The target is an ERCC4 domain-containing protein from Collinsella.

Target sequence: MTRIQIDTRQQVGKHANIDSWFDSHGIEYFYQKLDFGDYAEVDNGGNIVVDSKQDMQEVAGNVGHDHARFVRECDRAAEAGYRLYILVEEHPEYADRDLLATWVSGVCRRCRKCDPLESKCVARRFKPLNGPTLRKIIDRIEYDHGARFLFCDKRDTARVICNLLGVKYEE

Starting nanobody, numbered sequentially rather than by an antibody scheme: QLQLVESGGGLVQAGGSMRLSCAASGSIPTFFGGWHRQAPGKQRELVAAIRDEIIYYDDSVKGRFTISRDNTKNTVYLQMNSLKVEDTAVYYCARVTSGGPVQRYWGQGTQVTVSS

Predicted starting complex, target first:
Amino acid sequence: MTRIQIDTRQQVGKHANIDSWFDSHGIEYFYQKLDFGDYAEVDNGGNIVVDSKQDMQEVAGNVGHDHARFVRECDRAAEAGYRLYILVEEHPEYADRDLLATWVSGVCRRCRKCDPLESKCVARRFKPLNGPTLRKIIDRIEYDHGARFLFCDKRDTARVICNLLGVKYEE
Amino acid sequence: QLQLVESGGGLVQAGGSMRLSCAASGSIPTFFGGWHRQAPGKQRELVAAIRDEIIYYDDSVKGRFTISRDNTKNTVYLQMNSLKVEDTAVYYCARVTSGGPVQRYWGQGTQVTVSS
Repeated sequence: MTRIQIDTRQQVGKHANIDSWFDSHGIEYFYQKLDFGDYAEVDNGGNIVVDSKQDMQEVAGNVGHDHARFVRECDRAAEAGYRLYILVEEHPEYADRDLLATWVSGVCRRCRKCDPLESKCVARRFKPLNGPTLRKIIDRIEYDHGARFLFCDKRDTARVICNLLGVKYEE
Repeated sequence: QLQLVESGGGLVQAGGSMRLSCAASGSIPTFFGGWHRQAPGKQRELVAAIRDEIIYYDDSVKGRFTISRDNTKNTVYLQMNSLKVEDTAVYYCARVTSGGPVQRYWGQGTQVTVSS
């Protein structure tokens, strides 16, 4: 028997597609607070936890504005002996990290008053995080704090979670 | 099945210009074109990239280098102006395919030497 524990603080209506996928593929799961991450396997002594992000904009907020809190979570997982995966439900092509250097935030994409990938902004006190800076921050977090960033299509999120956690599913 | 043919490169005096070309042979389209360089004793670094309408330049080359592409020839170009001795490196083209597994291909590398 292999069950997935899902953190209760992250599941208010935003992951119904994942729950539906689990239901249709024979995955047993339950909601209970986790010390870190969103998904863990709990029956077979696993040491992997997955934290999902809806898109790169959420990542930018977490590693920018909320950097200290994000890094503290990474450190707690590492200190407990866990491998933490940050699974972003967008841009599976970012397995090639050079492509991340071309990501443009929604704010800069709509504004268009300057080159979105320049370091200085003409319209705001602080340039929104864009791909070049975000790529560097992600690399530093992986090196310094042990988390690993992975990217998938939204249609694949539940399957990737099972694969990362070592949880078998019905085909 | 994708082969890259790089052309251009060689010796140029500081302040000069040079254009590199990276033509992709085969029927598989690419959506990303990039140029990396590796100077002696340094790590390979991304210098410029083009993905759809989005263009990236490293700070060290902004205003001097221009990346462009010609989709009818499946070719990516790097125009290098106001060259400096610090630009001396082996330059590598990278292309990433679409329409199946995303797959990166590298060119063989092209020496660019800038003399003072």

All structures and effects on binding described here were computed, and none was measured.

The first design carried Arg51Val in CDR2, and its predicted affinity was far lower than that of the starting nanobody. Arg51 had formed a salt bridge with target Glu93 and had lain against target Thr102, to which it hydrogen bonded. With valine, the model found no reliable binding arrangement, plausibly because a short nonpolar side chain could supply neither polar interaction.

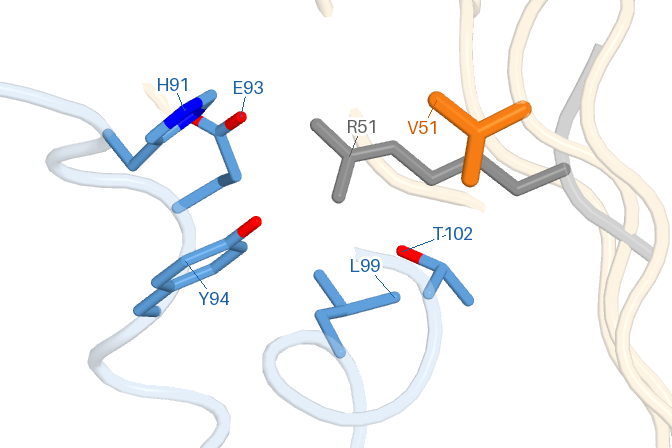
Arg51Val near target Glu93, Leu99 and Thr102, with the old side chain in gray, the new one in orange and target residues in blue. In every panel, a dashed line is a polar contact in that particular model; the discussion ignores those that don't recur across predictions.

Phe31Tyr+Arg51Ser was expected to reduce affinity sharply. It added a hydroxyl to the CDR1 ring that had rested on target Leu99, and left position 51 without the length or charge that had served target Glu93. The complex could not be placed with confidence, and the two effects could not be separated. The starting nanobody remained the running best.

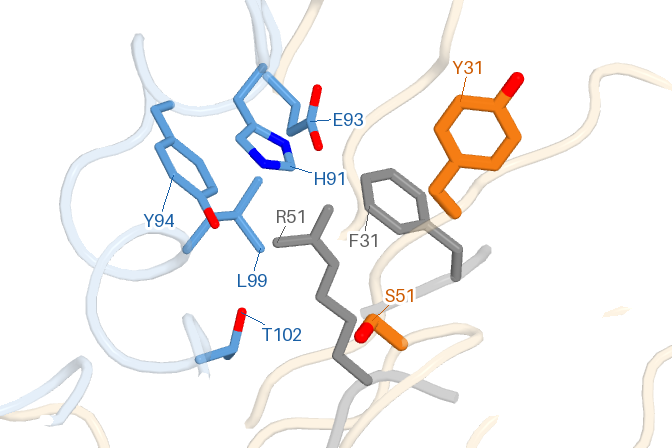
Arg51Ser and Phe31Tyr beside target Glu93, Leu99 and Thr102.

Ser98Arg, in CDR3, was predicted to be beneficial and became the running best. The serine had made no consistent contact, whereas arginine reached target Glu93 and formed a salt bridge. Binder Tyr56 also gained a hydrogen bond to target Arg135. A long, positive side chain probably suited this acidic part of the target, although binder Arg51 no longer showed its own bridge to Glu93.

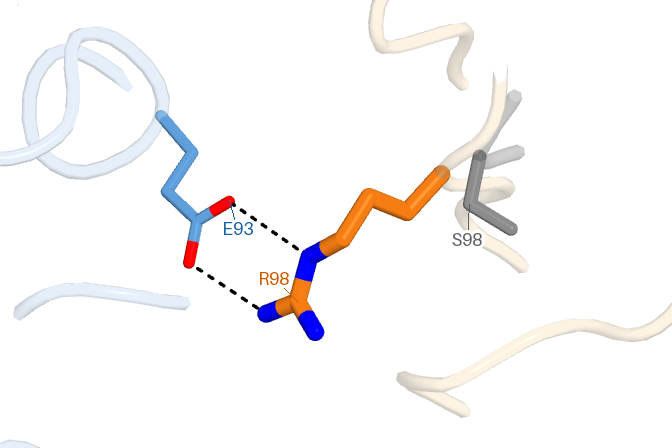
Ser98Arg with target Glu93.

On that background, Arg51Gly made the nanobody much less likely to bind, by the model. Arg51 had still been touching and hydrogen bonding to target Thr102, and no dependable pose emerged without it. Evidently the new CDR3 arginine could not compensate, and glycine may also have loosened CDR2.

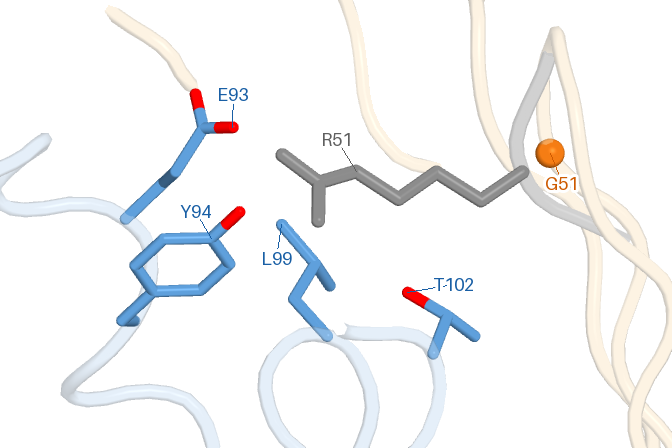
Arg51Gly laid onto the earlier design's pose, near target Glu93, Leu99 and Thr102.

Predicted affinity was far lower for Arg51Glu+Ile55Leu+Tyr56Trp than for the running best. The original residues had engaged the target through Thr102 at position 51, a faint touch on Leu117 at 55, and Pro132 and Arg135 at 56. None of their replacements held a contact. The nanobody shifted, also taking its Phe31 off target Leu99 and its Phe32 off target Asp98. Reversing a charge near target Glu93 was a plausible cause, but the other two mutations could have contributed.

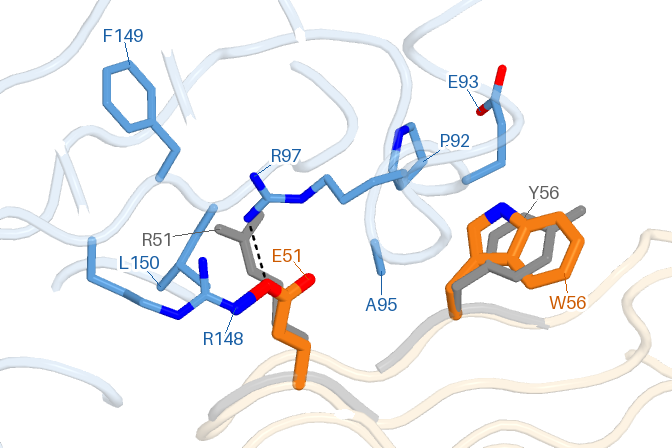
Arg51Glu and Tyr56Trp, with the old binder laid onto the new pose, near target Glu93, Arg97 and Arg148.

Phe31Arg was predicted to be deleterious. The phenyl ring had sat against target Glu93 and Leu99, while arginine found no lasting partner despite the nearby acid. Binder Phe32 lost its contact with target Asp98, and binder Tyr56 its hydrogen bond to target Arg135. New packing against target Ala101 and Asp96 did not make up the difference, suggesting that position 31 was more useful as hydrophobic cover for Leu99 than as another charge.

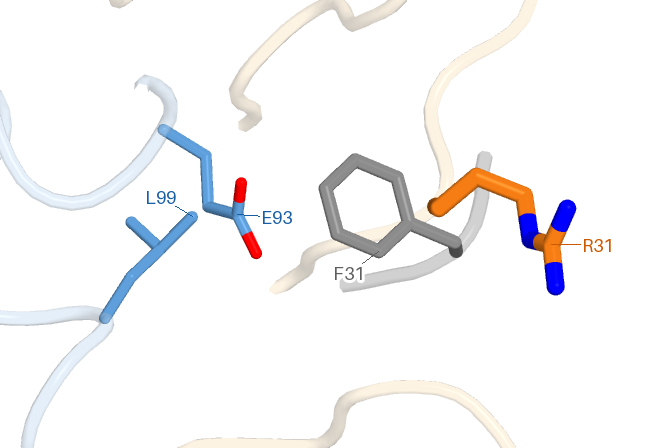
Phe31Arg beside target Glu93 and Leu99.

The next design, Glu53Asp+Tyr56Val, was expected to enhance affinity, and both mutations joined the running best. Position 53 had no stable contact with either acid. Val56 gave up the hydrogen bond to target Arg135 but kept contact with target Pro132 and added Thr102, surfaces that could suit a compact nonpolar group.

Elsewhere, binder Phe32 reached target Thr102 and binder Asp58 formed a salt bridge with target Lys136. Against this, binder Leu46, Ile54 and Val102 lost packing, and binder Lys62 approached the like-charged target Lys127. The smaller residue at 56 may have let the interface settle differently, though neither mutation was tested alone.

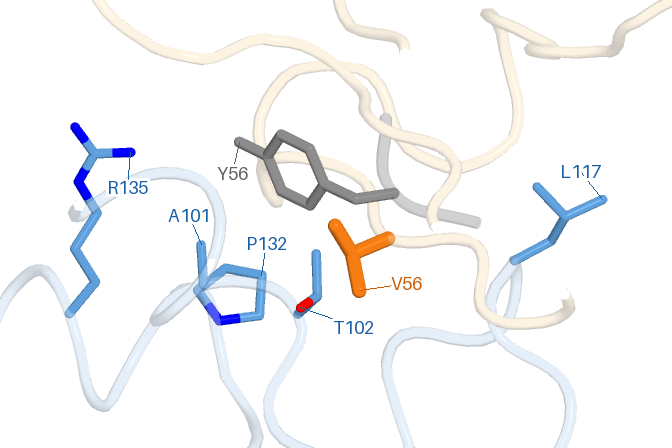
Tyr56Val among target Thr102, Pro132 and Arg135.

With Phe31Tyr+Ile54Tyr+Asp58Glu, the model judged binding much less likely. In the running best, Phe31 had covered target Leu99, Ile54 had only grazed target Thr102, Val104 and Arg109, and Asp58 had paired with target Lys136. All three replacements were larger and may have fitted poorly, but without a trustworthy pose the loss could not be assigned to any one.

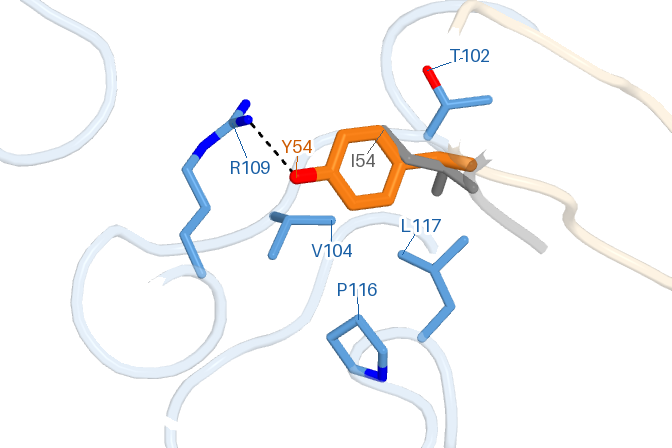
Ile54Tyr near target Thr102, Val104, Arg109 and Leu117.

Thr97Ser was predicted to be neutral and was not carried forward. Neither side chain at this CDR3 position engaged the target consistently, so removing a methyl group apparently mattered little.

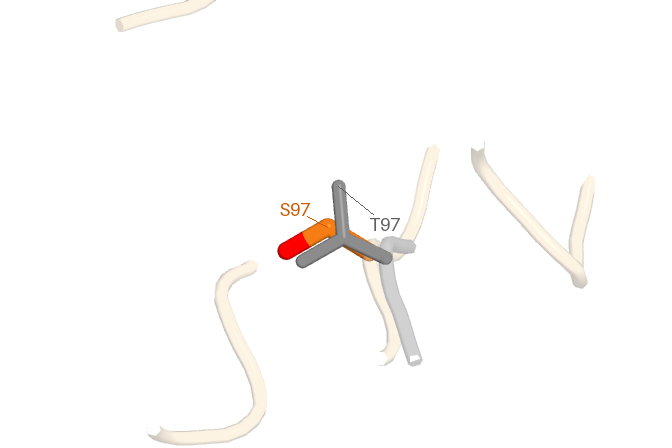
Thr97Ser, with no target residue close enough to be drawn.

Arg104Tyr brought a large drop in predicted affinity. This CDR3 arginine had formed salt bridges with target Asp96 and Asp98 while resting against the latter. The tyrosine design had no well-defined pose, consistent with a neutral ring being a poor substitute for a cation beside two carboxylates.

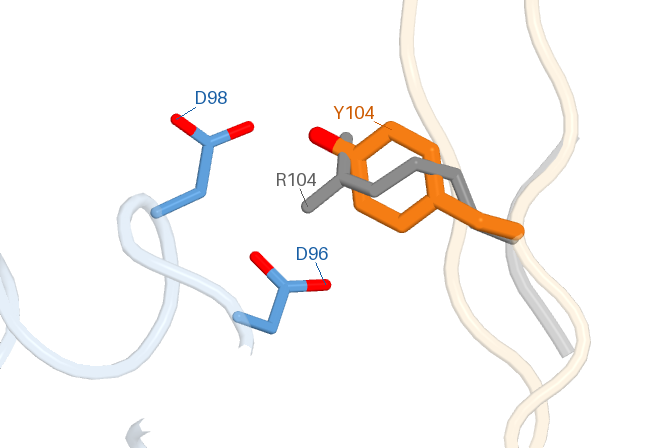
Arg104Tyr laid onto the earlier design's pose, with target Asp96 and Asp98.

Tyr57Phe+Val102Leu+Arg104Lys had higher predicted affinity and took over as the running best. Phe57 lay against target Leu117 as tyrosine had, and the longer Leu102 reached target Glu93, which valine had ceased to touch. Lys104 preserved the salt bridges to target Asp96 and Asp98 and packed against both. Binder Asp59 also gained a hydrogen bond to target Asn130. The benefit may have come from adding packing while conserving charge, but it belonged to the three mutations as a set.

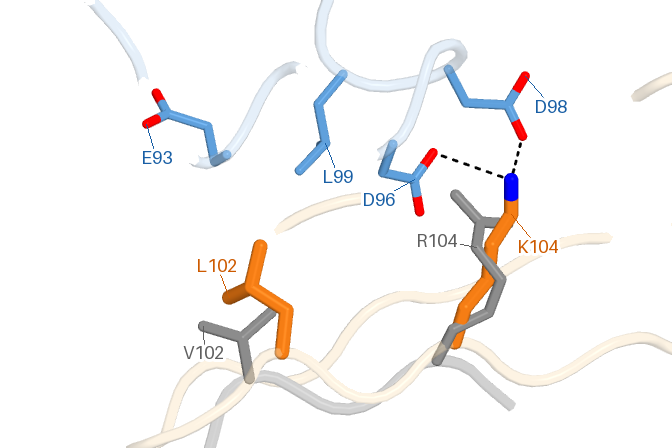
Arg104Lys and Val102Leu with target Glu93, Asp96, Asp98 and Leu99.

Ile54Phe+Phe57Tyr+Val96Ile left predicted affinity about the same, so the running best stood. Two marginal positions made fuller contact, Phe54 with target Arg109 and Ile96 with target Leu99, while Tyr57 stayed on target Leu117. Binder Arg51 also reached Leu99, and binder Lys62 left target Ser119. The added packing brought no net gain, for reasons the contacts did not reveal.

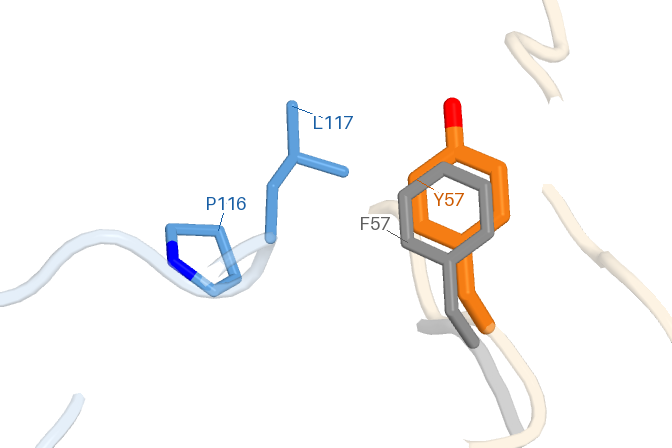
Phe57Tyr beside target Pro116 and Leu117.

Lys104Tyr was expected to reduce affinity. Tyrosine remained against target Asp96 and Asp98, but hydrogen bonds replaced the salt bridges. Binder Arg98 regained a bridge to target Glu93 that had lapsed, and binder Leu102 added contact with target Asp96, without offsetting the loss. Tyrosine was less damaging on this background than when it replaced arginine, yet both comparisons pointed to a preference for positive charge.

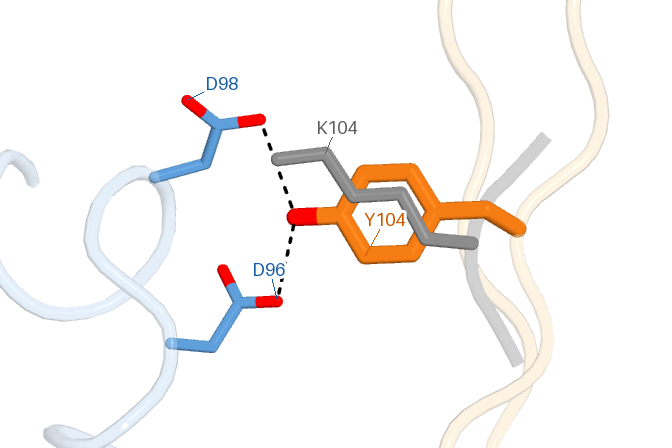
Lys104Tyr with target Asp96 and Asp98.

Phe32Leu+Ala49Tyr+Arg51Tyr was predicted to be strongly deleterious. Phe32 had spanned target Asp98, Leu99 and Thr102, and Ala49 had just brushed Thr102. Arg51 had hydrogen bonded to that threonine and, in the running best, again bridged to target Glu93. No convincing complex was obtained. Lost charge, reduced aromatic cover at 32 and crowding by two tyrosines were all possible explanations.

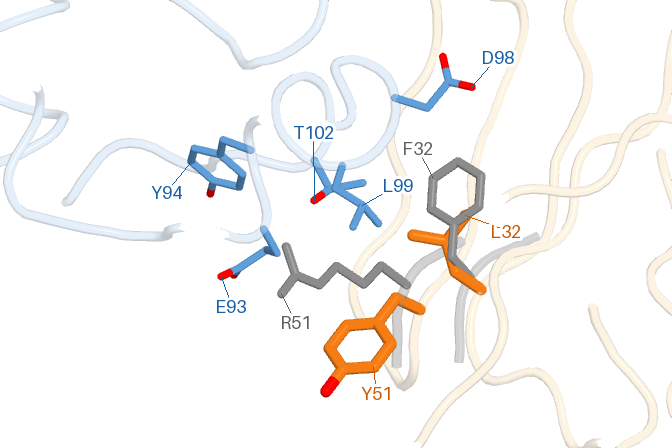
Arg51Tyr and Phe32Leu laid onto the earlier design's pose, near target Glu93, Asp98, Leu99 and Thr102.

By the model, Phe32Leu+Phe57Tyr+Lys104Tyr was far less likely to bind than the running best. Leu32 kept only target Leu99, and Tyr57 exchanged target Leu117 for glancing contacts with Pro116, Asn130 and Pro132. Tyr104 touched both target aspartates but made only a hydrogen bond to Asp96 in place of the salt bridges. Binder Leu102 gained target Leu99, while binder Lys62 moved away from target Ser119 and Lys127. The loss exceeded that of Lys104Tyr alone, and Tyr57 had been tolerated before, so the smaller residue at 32 was a likely, though unproven, contributor.

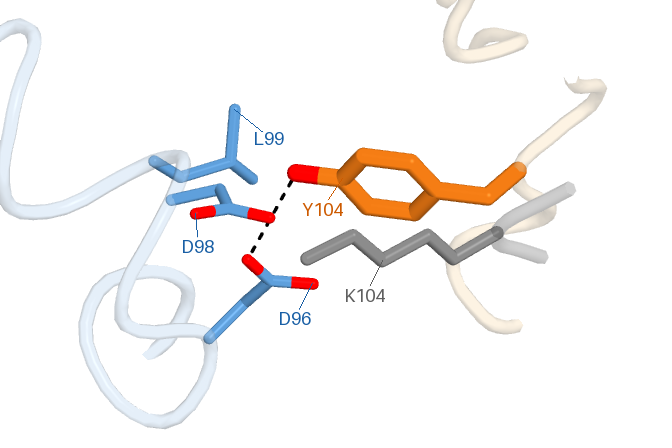
Lys104Tyr near target Asp96, Asp98 and Leu99.

For Lys104Glu, predicted affinity fell steeply. The mutation put a carboxylate where lysine had paired with target Asp96 and Asp98, and the model could no longer place the nanobody reliably. Attraction had most likely turned into repulsion.

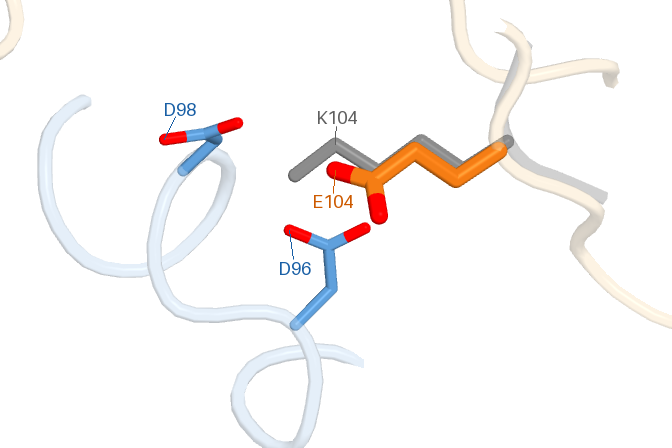
Lys104Glu laid onto the earlier design's pose, with target Asp96 and Asp98.

Ile55Met was expected to leave affinity essentially unchanged and was not kept. Isoleucine had only skimmed target Pro116, and methionine made no persistent contact, as might be expected at a peripheral position. Binder Ile54 gained packing against target Val104, while binder Asp59 lost its hydrogen bond to target Asn130.

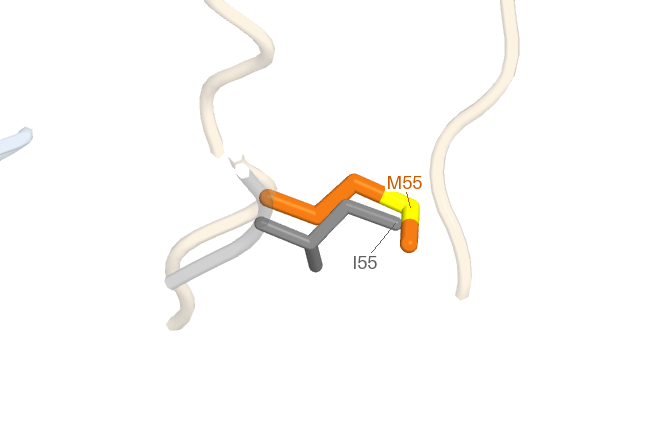
Ile55Met, with no target residue near enough to be shown.

The best design overall carried Glu53Asp+Tyr56Val+Tyr57Phe+Ser98Arg+Val102Leu+Arg104Lys. Its predicted affinity was far higher than that of the starting nanobody, and its interface was modelled with moderate confidence.

Final sequence: QLQLVESGGGLVQAGGSMRLSCAASGSIPTFFGGWHRQAPGKQRELVAAIRDDIIVFDDSVKGRFTISRDNTKNTVYLQMNSLKVEDTAVYYCARVTRGGPLQKYWGQGTQVTVSS

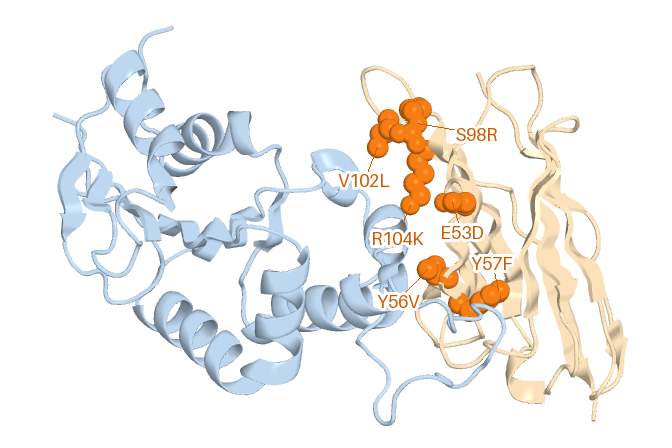
The whole final complex, with the target in pale blue, the binder in pale orange and side chains that differ from the start as orange spheres.

The predictions favored a binder that met the target's acidic residues with positive charge and covered the neighboring nonpolar surface. Binder position 104 did best with lysine or arginine against target Asp96 and Asp98, and position 51 with arginine against target Glu93 and Thr102. Every design that replaced Arg51 fared far worse. Arginine at binder position 98 was the only mutation predicted to help on its own, although its salt bridge was absent from the final interface.

For packing, the predictions favored phenylalanines at binder positions 31 and 32 over target Leu99. They also supported a compact valine at 56 against target Thr102 and Pro132, an aromatic ring at 57 on target Leu117, and leucine at 102 against target Glu93, though these three were tested only in combinations. Binder Asp58 and Asp59 complemented target Lys136 and Lys127, and framework residues Lys62, Gly63 and Thr66 met the target loop from Leu117 to Ser119.

By the model, the changes to avoid were replacing binder Arg51, neutralizing or reversing the charge at 104, putting arginine at 31 and, less certainly, shrinking Phe32. Conservative mutations at the peripheral binder positions 55 and 97 offered no predicted gain.